# Exploring a minibinder against an AraC family regulator

The target is a protein from Bacillota, an AraC family transcriptional regulator or possibly one domain of it.

Target sequence: MSVFMFLASDKPLKEVKSSYEGDLNKIEISNNMYYSTSYAKDYSDKKYFSGLHWISAKLSAGQFINYLKEQLEVLNEIEIWNMWLESYGLASIKSVHISEVNINDFEFLDGSADTPICLIVKK

Starting minibinder, 66 residues: QWSPDNLTDSDARELMDLIREAGAEAEPENRREAARETARRFARERGGPPSGARRLLRTARRLASQ

Co-folded model of the target and the binder:
């Protein structure tokens, strides 16, 4: 059973590639989730999905908050999911405004793998 | 004229209970389809189209999450 993180949105998100030398990127965001998209669609009605990887909530939070602020200039909200591929039941969902989001909200996403977890970040 | 958009909190919790029961009875590899079949049946019993089952599931999960 595989656990994955992804972003869901009403418009395509900007990708963030990990790069080699000299790069300070602590997150990776890719708009191709391959087979995982069909699993994400069981839980989100958003039109676009992007895979998310990060080093850790603590090390990645600053870069990720800035990324979200940029995307929310043209979006009203972004869903951030952590779930396992064969998920079928309830989800734990909470919302936070981008002006109030903090590291504890991202640590919420790193919670139990027993149920899907979603943080909705709103403008 | 039943719609997933008219789902009550009580209906959402009932559906999620039925899904839990169906998943517990199903083999692990069948649990996602068992959830979908449960939602289709739930909608059909209320006069809704089976094609709305994914939307029903998403709506129910959000309501029951509150």
């Amino acid at each position: 059973m595989s656990v994955f993180m992804f972003l869901a949105s009403d418009k395509p998100l900007k990708e963030v590639k990990s790069s080699y030398e000299g790069d300070l990127n602590k997150i990776e965001i890719s708009n191709n989730m391959y087979y995982s998209t069909s699993y994400a669609k069981d839980y989100s009605d958003k039109k676009y999905f992007s895979g998310l990887h990060w080093i850790s909530a603590k090390l990645s939070a600053g870069q990720f908050i800035n990324y979200l602020k940029e995307q929310l200039e043209v979006l009203n909200e972004i869903e951030i999911w952590n779930m396992w591929l064969e998920s079928y039941g309830l989800a734990s969902i909470k919302s936070v405004h981008i002006s109030e989001v903090n590291i504890n909200d991202f640590e919420f996403l790193d919670g139990s793998a027993d149920t899907p977890i979603c943080l909705i970040v709103k403008k | 004229q039943w719609s997933p958009d008219n789902l009550t909190d009580s209906d959402a919790r009932e559906l999620m209970d039925l899904i839990r029961e169906a998943g517990a009875e199903a083999e692990p590899e069948n649990r996602r389809e068992a959830a979908r079949e449960t939602a289709r049946r739930f909608a059909r019993e209320r006069g809704g189209p089976p094609s709305g089952a994914r939307r029903l599931l998403r709506t129910a999960r959000r309501l029951a999450s509150q």

The target's site includes a helix bearing Tyr39, Lys41, Asp42 and Tyr43, a loop running from Leu85 to Ala91, and the strand residues Glu79 and Ile93. All structures and binding outcomes here are computational estimates, and none has been measured.

Each candidate makes substitutions in the parent, the best binder so far. Headings name binder residues, and their contact partners belong to the target.

## Candidate 1: arginine 62 to valine, serine 65 to leucine

In the third helix, Arg62 forms a salt bridge with target Glu79, while Ser65 touches Ile93 and hydrogen-bonds to its backbone. How does this pair look for binding?

Result: Poor; predicted binding deteriorates. No reliable pose emerges. Valine cannot pair with Glu79, and leucine may crowd the strand.

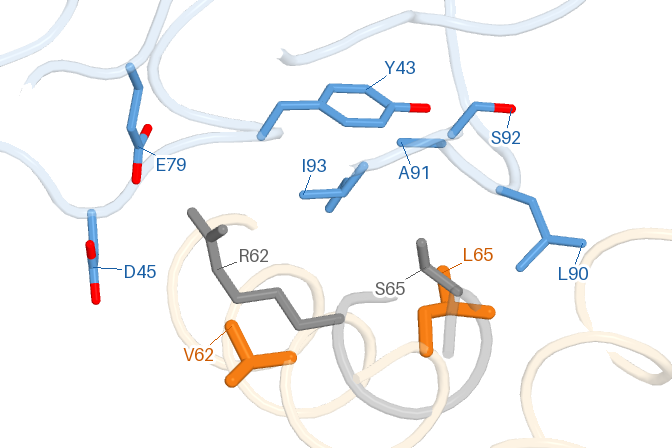
Val62 and Leu65 overlaid on the parent's pose near Glu79 and Ile93, with old side chains gray, new ones orange and target residues blue. Dashes in these pictures mark polar contacts in a single prediction; a bond that most other predictions lack is treated as absent in the text.

## Candidate 2: alanine 35 to valine, arginine 58 to asparagine, serine 65 to phenylalanine

Ala35, in the second helix, rests against target Tyr88, and Ser65 meets Ile93. Arg58 hydrogen-bonds to Lys41's backbone and lies along Tyr43, Ser44 and Asp45. Will these substitutions strengthen engagement?

Result: No, weaker binding is predicted. The binder's placement is uncertain. Asparagine probably lacks arginine's reach, though added bulk elsewhere could also matter.

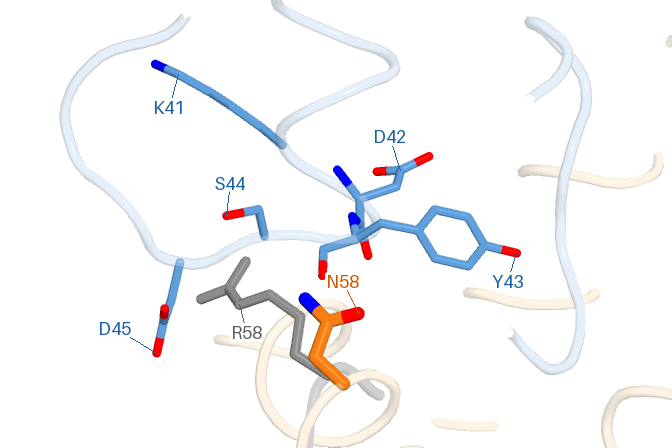
Asn58 overlaid on the parent's pose beside target Lys41 through Asp45.

## Candidate 3: methionine 16 to serine, arginine 61 to histidine, serine 65 to valine

Met16, in the first helix, contacts target Leu90, and Ser65 contacts Ile93. Arg61 leans on Tyr43 and hydrogen-bonds to the backbones of Asp42, Tyr88 and Gly89. Good or bad for binding?

Result: Bad, by prediction. The complex is poorly defined. Histidine is unlikely to bridge the target's helix and loop as arginine's branched tip does.

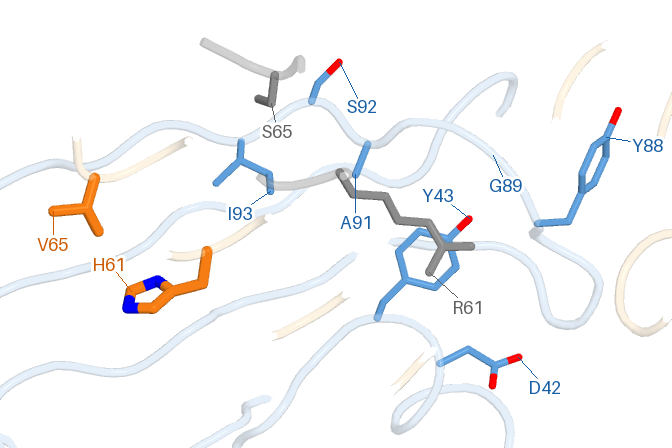
His61 and Val65 overlaid on the parent's pose near target Asp42, Tyr88 and Ile93.

## Candidate 4: arginine 31 to phenylalanine, arginine 58 to histidine

Arg31 flanks target Tyr88, while Arg58 spans Lys41 through Asp45. How do two rings look here?

Result: Unfavorable; modelled binding declines. No dependable arrangement appears. Both substitutions sacrifice flexibility and positive charge, which may matter on this acidic surface.

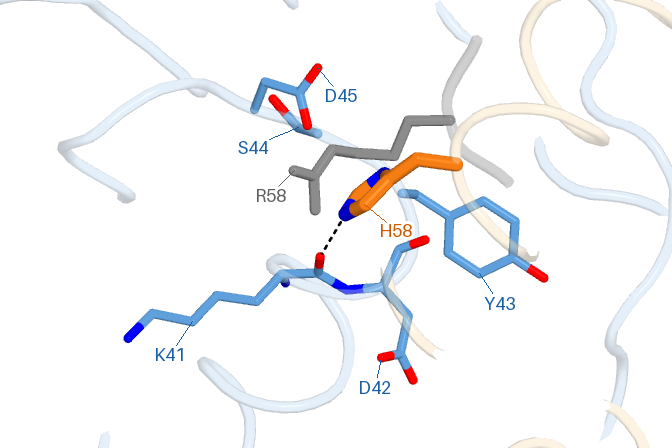
His58 beside target Lys41 through Asp45.

## Candidate 5: arginine 31 to asparagine, arginine 32 to valine, arginine 61 to leucine

Arg32 touches target Tyr39 and Glu86 and pairs with Asp42. Arg31 meets Tyr88, and Arg61 links helix and loop. Will the binder hold more tightly?

Result: No, less tightly in the model. Docking is unresolved, plausibly because a salt bridge and several hydrogen bonds become impossible together.

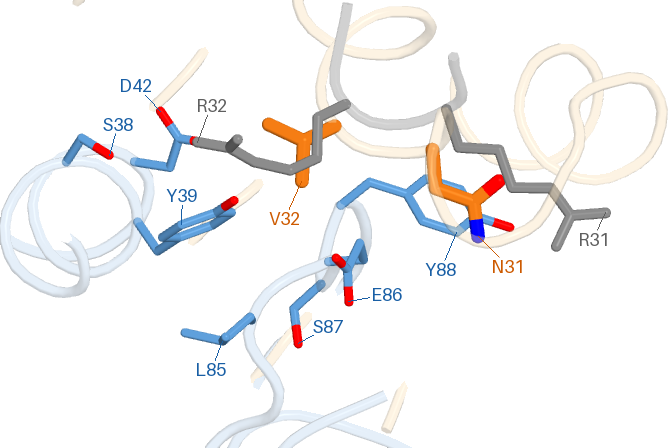
Asn31 and Val32 overlaid on the parent's pose near target Tyr39, Asp42 and Tyr88.

## Candidate 6: arginine 32 to tyrosine, alanine 64 to isoleucine

Arg32 pairs with target Asp42, while Ala64 grazes Leu90. Do these substitutions help or hurt?

Result: They hurt predicted binding. No trustworthy pose is found. Tyrosine cannot balance Asp42's charge, and isoleucine's own effect is unclear.

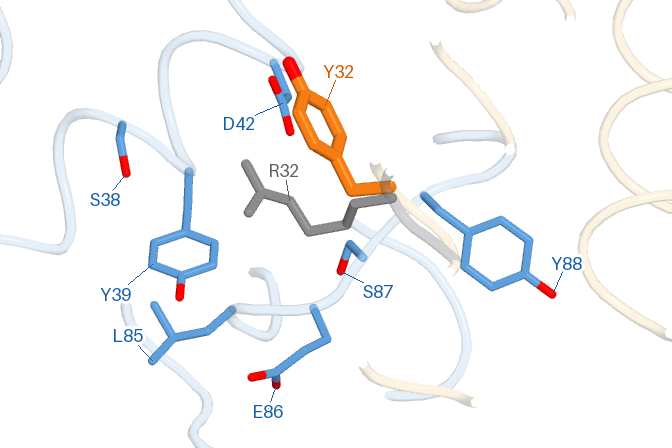
Tyr32 overlaid on the parent's pose near target Tyr39, Asp42 and Glu86.

## Candidate 7: alanine 35 to glutamate, arginine 61 to isoleucine

Ala35 sits against target Tyr88, whose backbone accepts a hydrogen bond from Arg61. What is the outlook for binding?

Result: Poor; computed binding falls. Placement is ambiguous. Isoleucine's side chain donates no hydrogen bonds, and glutamate may be costly to bury against a ring.

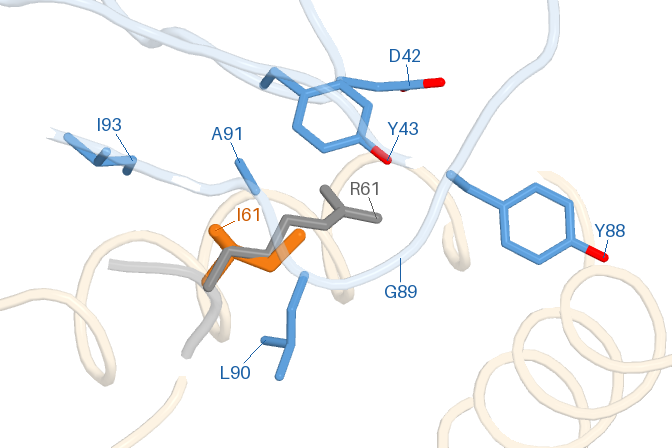
Ile61 among target Asp42, Tyr43, Tyr88 and Gly89.

## Candidate 8: methionine 16 to isoleucine, arginine 32 to valine

Met16 contacts target Leu90, and Arg32 reaches Tyr39, Glu86 and Asp42. Will branched side chains engage more strongly?

Result: No, a weaker hold is expected. The model settles on no clear pose. Isoleucine stays hydrophobic, making valine's missing charge the likelier cause.

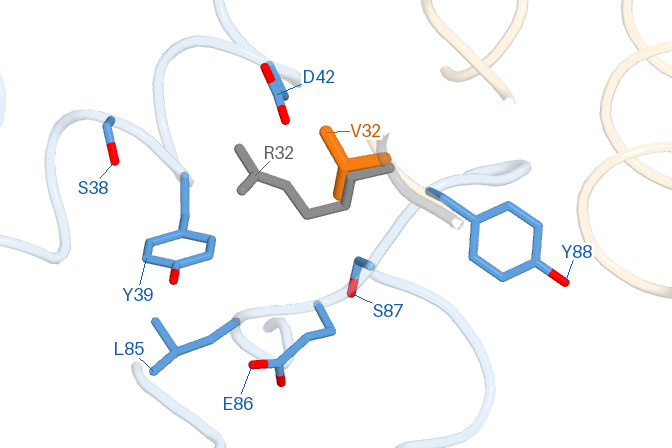
Val32 overlaid on the parent's pose near target Tyr39 and Asp42.

## Candidate 9: arginine 61 to lysine, serine 65 to glycine

Arg61 bonds to three target backbone positions, and Ser65 to Ile93. Good or bad for binding?

Result: Bad, according to the prediction. The pose is doubtful. Lysine keeps the charge without arginine's spread of hydrogen-bond donors, and glycine may loosen the helix end.

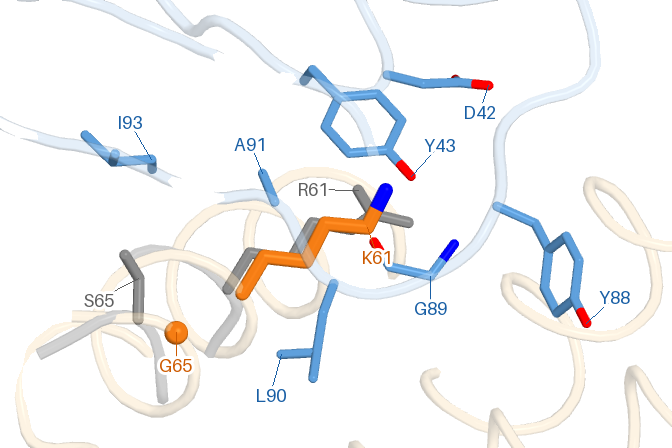
Lys61 and Gly65 overlaid on the parent's pose near target Asp42, Gly89 and Ile93.

## Candidate 10: arginine 36 to histidine, arginine 62 to tyrosine

These arginines form salt bridges with target Asp42 and Glu79, respectively. How does replacing them look?

Result: Unpromising; predicted binding weakens. No convincing complex forms. Histidine is mostly neutral and tyrosine uncharged, so both bridges probably disappear.

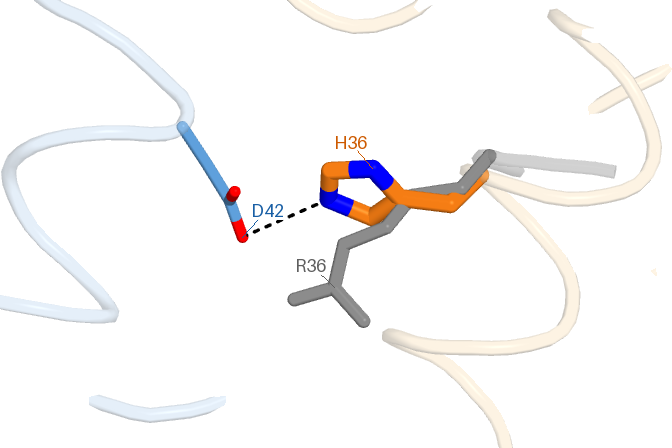
His36 beside target Asp42.

## Candidate 11: alanine 24 to leucine, arginine 54 to glutamine

Ala24 only brushes target Tyr88, and Arg54 only brushes Lys41. Will these peripheral substitutions tighten binding?

Result: No, modelled binding is weaker. The orientation is uncertain. Such faint contacts explain little, though losing a positive charge near Asp42 could contribute.

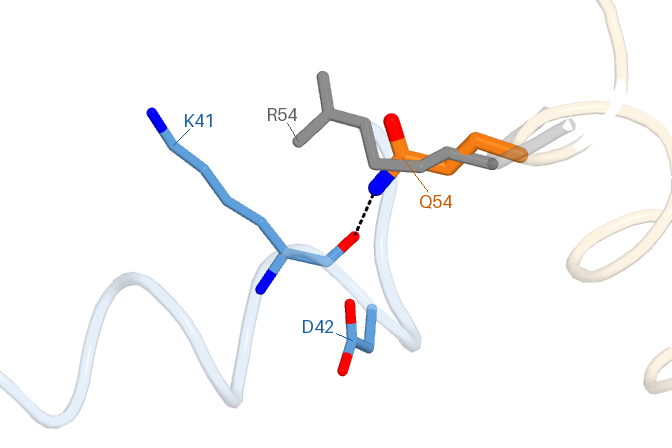
Gln54 near target Lys41 and Asp42.

## Candidate 12: isoleucine 19 to valine, alanine 24 to glutamate

Ile19, in the first helix, presses against target Tyr88, which Ala24 skims. Good or bad for binding?

Result: Very good, with a large predicted gain. This becomes the parent.

Val19 still contacts Tyr88, and Glu24 remains marginal. The new interactions arise elsewhere: binder Arg54 pairs with target Asp42, and Arg62 hydrogen-bonds to Tyr43's backbone. The smaller valine may let the binder settle differently, but neither substitution can be credited alone.

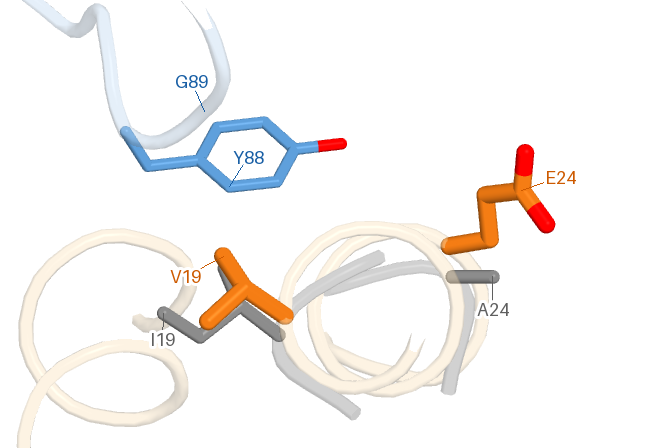
Val19 and Glu24 near target Tyr88 and Gly89.

## Candidate 13: arginine 20 to glutamate, arginine 31 to glycine, arginine 61 to glutamate

Arg20 grazes target Tyr88, Arg31 lies against it, and Arg61 bonds to the backbones of Asp42, Tyr88 and Gly89. How does this trio look?

Result: Very poor; predicted binding drops sharply. No credible pose remains. Glutamate at 61 would likely repel the backbone oxygens that arginine binds, while glycine removes packing.

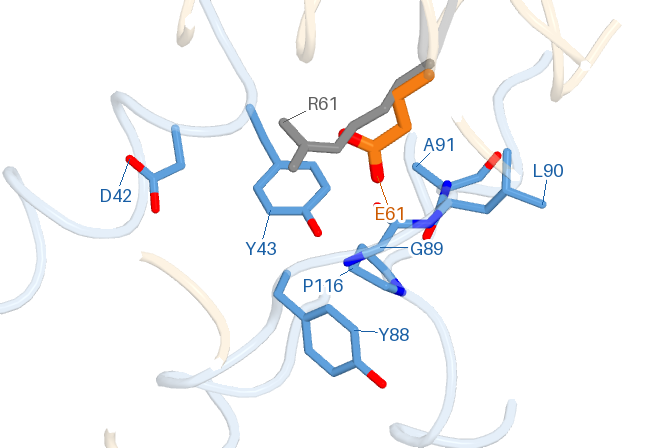
Glu61 overlaid on the parent's pose near target Asp42, Tyr88 and Gly89.

## Candidate 14: arginine 20 to tyrosine, arginine 36 to lysine, serine 65 to alanine

Arg20 skims target Tyr88, and Arg36 pairs with Asp42. Ser65 touches Ile93 and now hydrogen-bonds to the backbones of both Ala91 and Ile93. Will the binder engage more strongly?

Result: Yes, more strongly in the model. All three carry forward.

Lys36 preserves the salt bridge, and Tyr20 makes only slight contact with Tyr88. Ala65 keeps the Ile93 contact without the hydrogen bonds, suggesting they are dispensable. Binder Ala35 also regains its packing against Tyr88. Alanine's preference for helices may help, though the contributions cannot be separated.

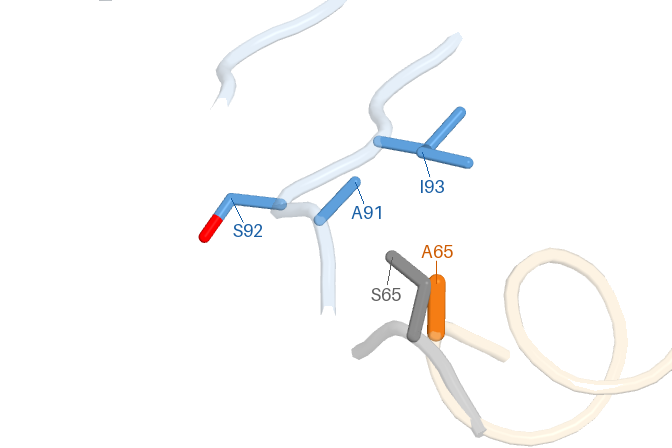
Ala65 beside target Ala91, Ser92 and Ile93.

## Candidate 15: arginine 32 to glutamate, arginine 61 to tyrosine, alanine 65 to isoleucine

Both arginines engage target Asp42, while Ala65 rests on Ile93. Does this combination help or hurt?

Result: It hurts predicted binding greatly. The pose becomes unreliable. Glu32 probably repels Asp42, and tyrosine is unlikely to reproduce Arg61's hydrogen bonds.

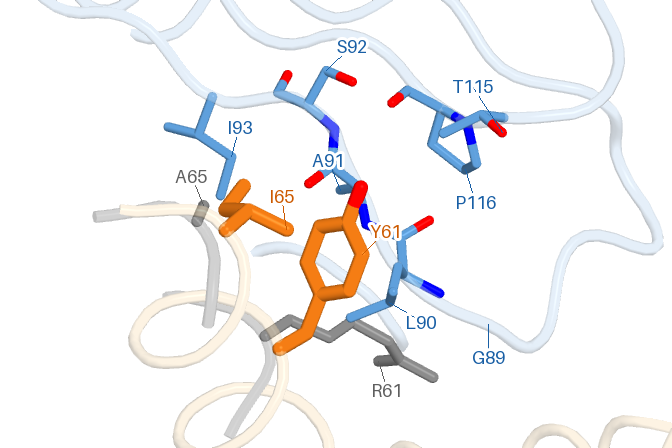
Tyr61 and Ile65 overlaid on the parent's pose near target Gly89, Leu90 and Ile93.

## Candidate 16: arginine 32 to tyrosine, arginine 58 to methionine

Arg32 pairs with target Asp42, and Arg58 follows Lys41 through Asp45. What is the outlook for binding?

Result: Very poor; computed binding is far weaker. Placement is unresolved. Both replacements offer packing surface, but apparently cannot make up for arginine's charge and hydrogen bonding.

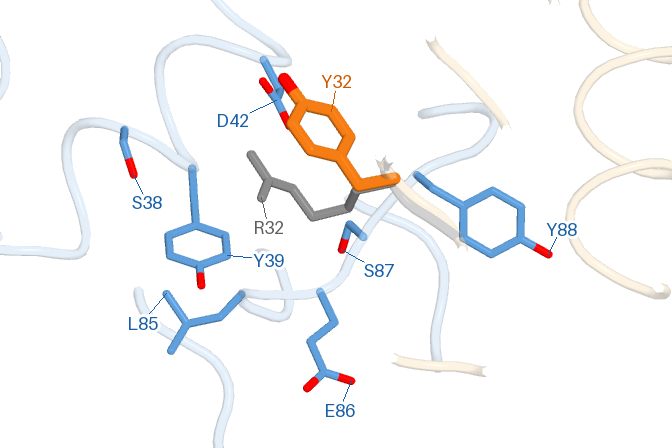
Tyr32 overlaid on the parent's pose near target Tyr39 and Asp42.

## Candidate 17: arginine 31 to leucine, arginine 32 to threonine, arginine 62 to glutamine

Arg31 touches target Tyr88, Arg32 pairs with Asp42, and Arg62 engages Glu79 and Tyr43's backbone. Will binding strengthen?

Result: No, it is predicted to weaken greatly. No well-supported complex appears, plausibly because neutral replacements forfeit two salt bridges.

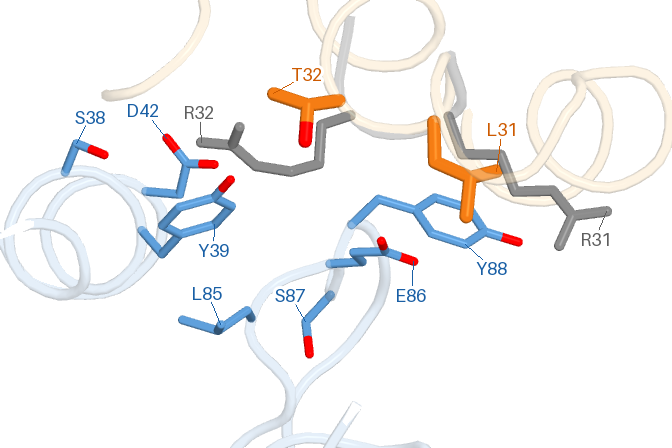
Leu31 and Thr32 overlaid on the parent's pose near target Asp42 and Tyr88.

## Candidate 18: aspartate 11 to glutamate, alanine 64 to leucine

Asp11 has no consistent target contact, and Ala64 just reaches target Leu90. Good or bad for binding?

Result: Good; predicted binding improves, making this the parent.

Leu64 packs against Leu90, while Glu11 stays off the interface. Binder Tyr20 now lies against Tyr88 and Gly89 and hydrogen-bonds to Leu90's backbone. Fuller coverage of this loop is the likely benefit. Isoleucine at 64 accompanied the loss of Arg32 in candidate 6, so the two branched residues cannot be fairly compared.

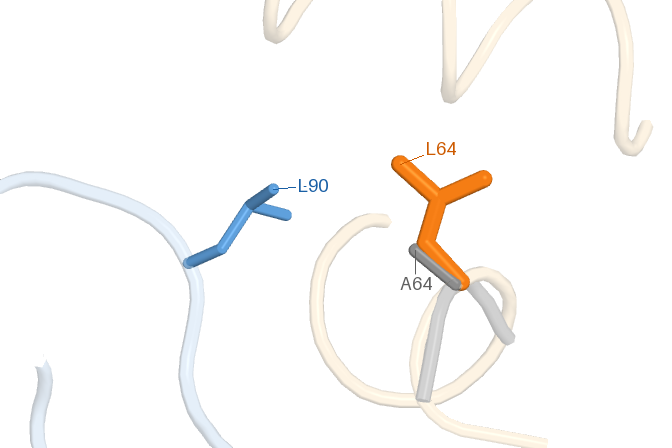
Leu64 beside target Leu90.

## Candidate 19: tryptophan 2 to tyrosine, aspartate 9 to leucine, arginine 55 to alanine

These residues sit in the opening loop, first helix and third helix, respectively, without steady target contacts. How do the substitutions look?

Result: Unremarkable, with predicted binding about unchanged, so the parent stays. The replacements also make no lasting contacts, which probably explains the indifference.

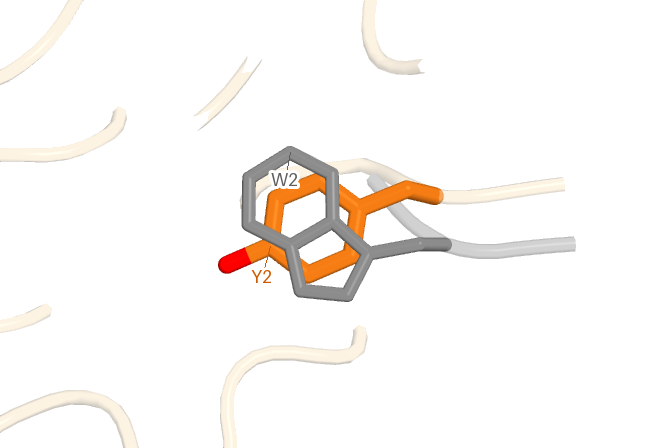
Tyr2, with no target residue close enough to draw.

## What this target wants from a binder

The best design is candidate 18, which combines Glu11, Val19, Tyr20, Glu24, Lys36, Leu64 and Ala65. Its modelled interface is confident, and its predicted binding far exceeds the starting design's.

Final sequence: QWSPDNLTDSEARELMDLVYEAGEEAEPENRREAAKETARRFARERGGPPSGARRLLRTARRLLAQ

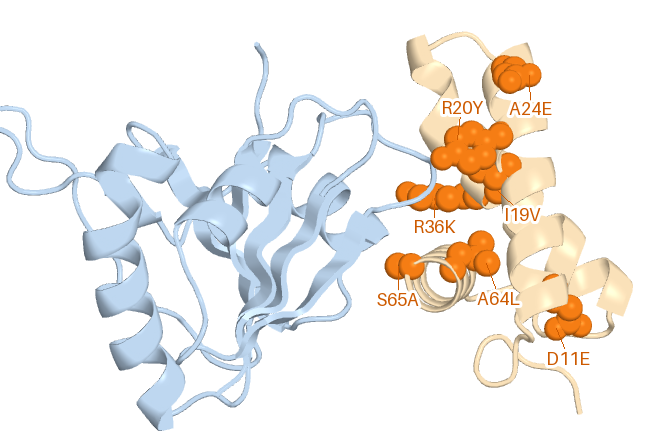
The final complex, with the target pale blue, the binder pale orange and substituted side chains as orange spheres.

The predictions favor positive charge facing the target's acids: binder Arg32, Lys36 and Arg54 around Asp42, and Arg62 at Glu79. They also favor arginine at 58 and 61, where its length and multiple donors reach the target's backbone.

The target's loop appears to want close packing, with binder Val19, Tyr20, Arg31 and Ala35 around Tyr88, and Met16, Tyr20 and Leu64 against Leu90. A small residue at 65, such as alanine, suits target Ile93.

The predictions argue against neutral or acidic replacements for the interface arginines, and against bulk at 65. Every candidate alters several positions, so these preferences remain inferences from combinations. Still, each one that replaces binder Arg31, Arg32, Arg58, Arg61 or Arg62 is predicted to bind worse.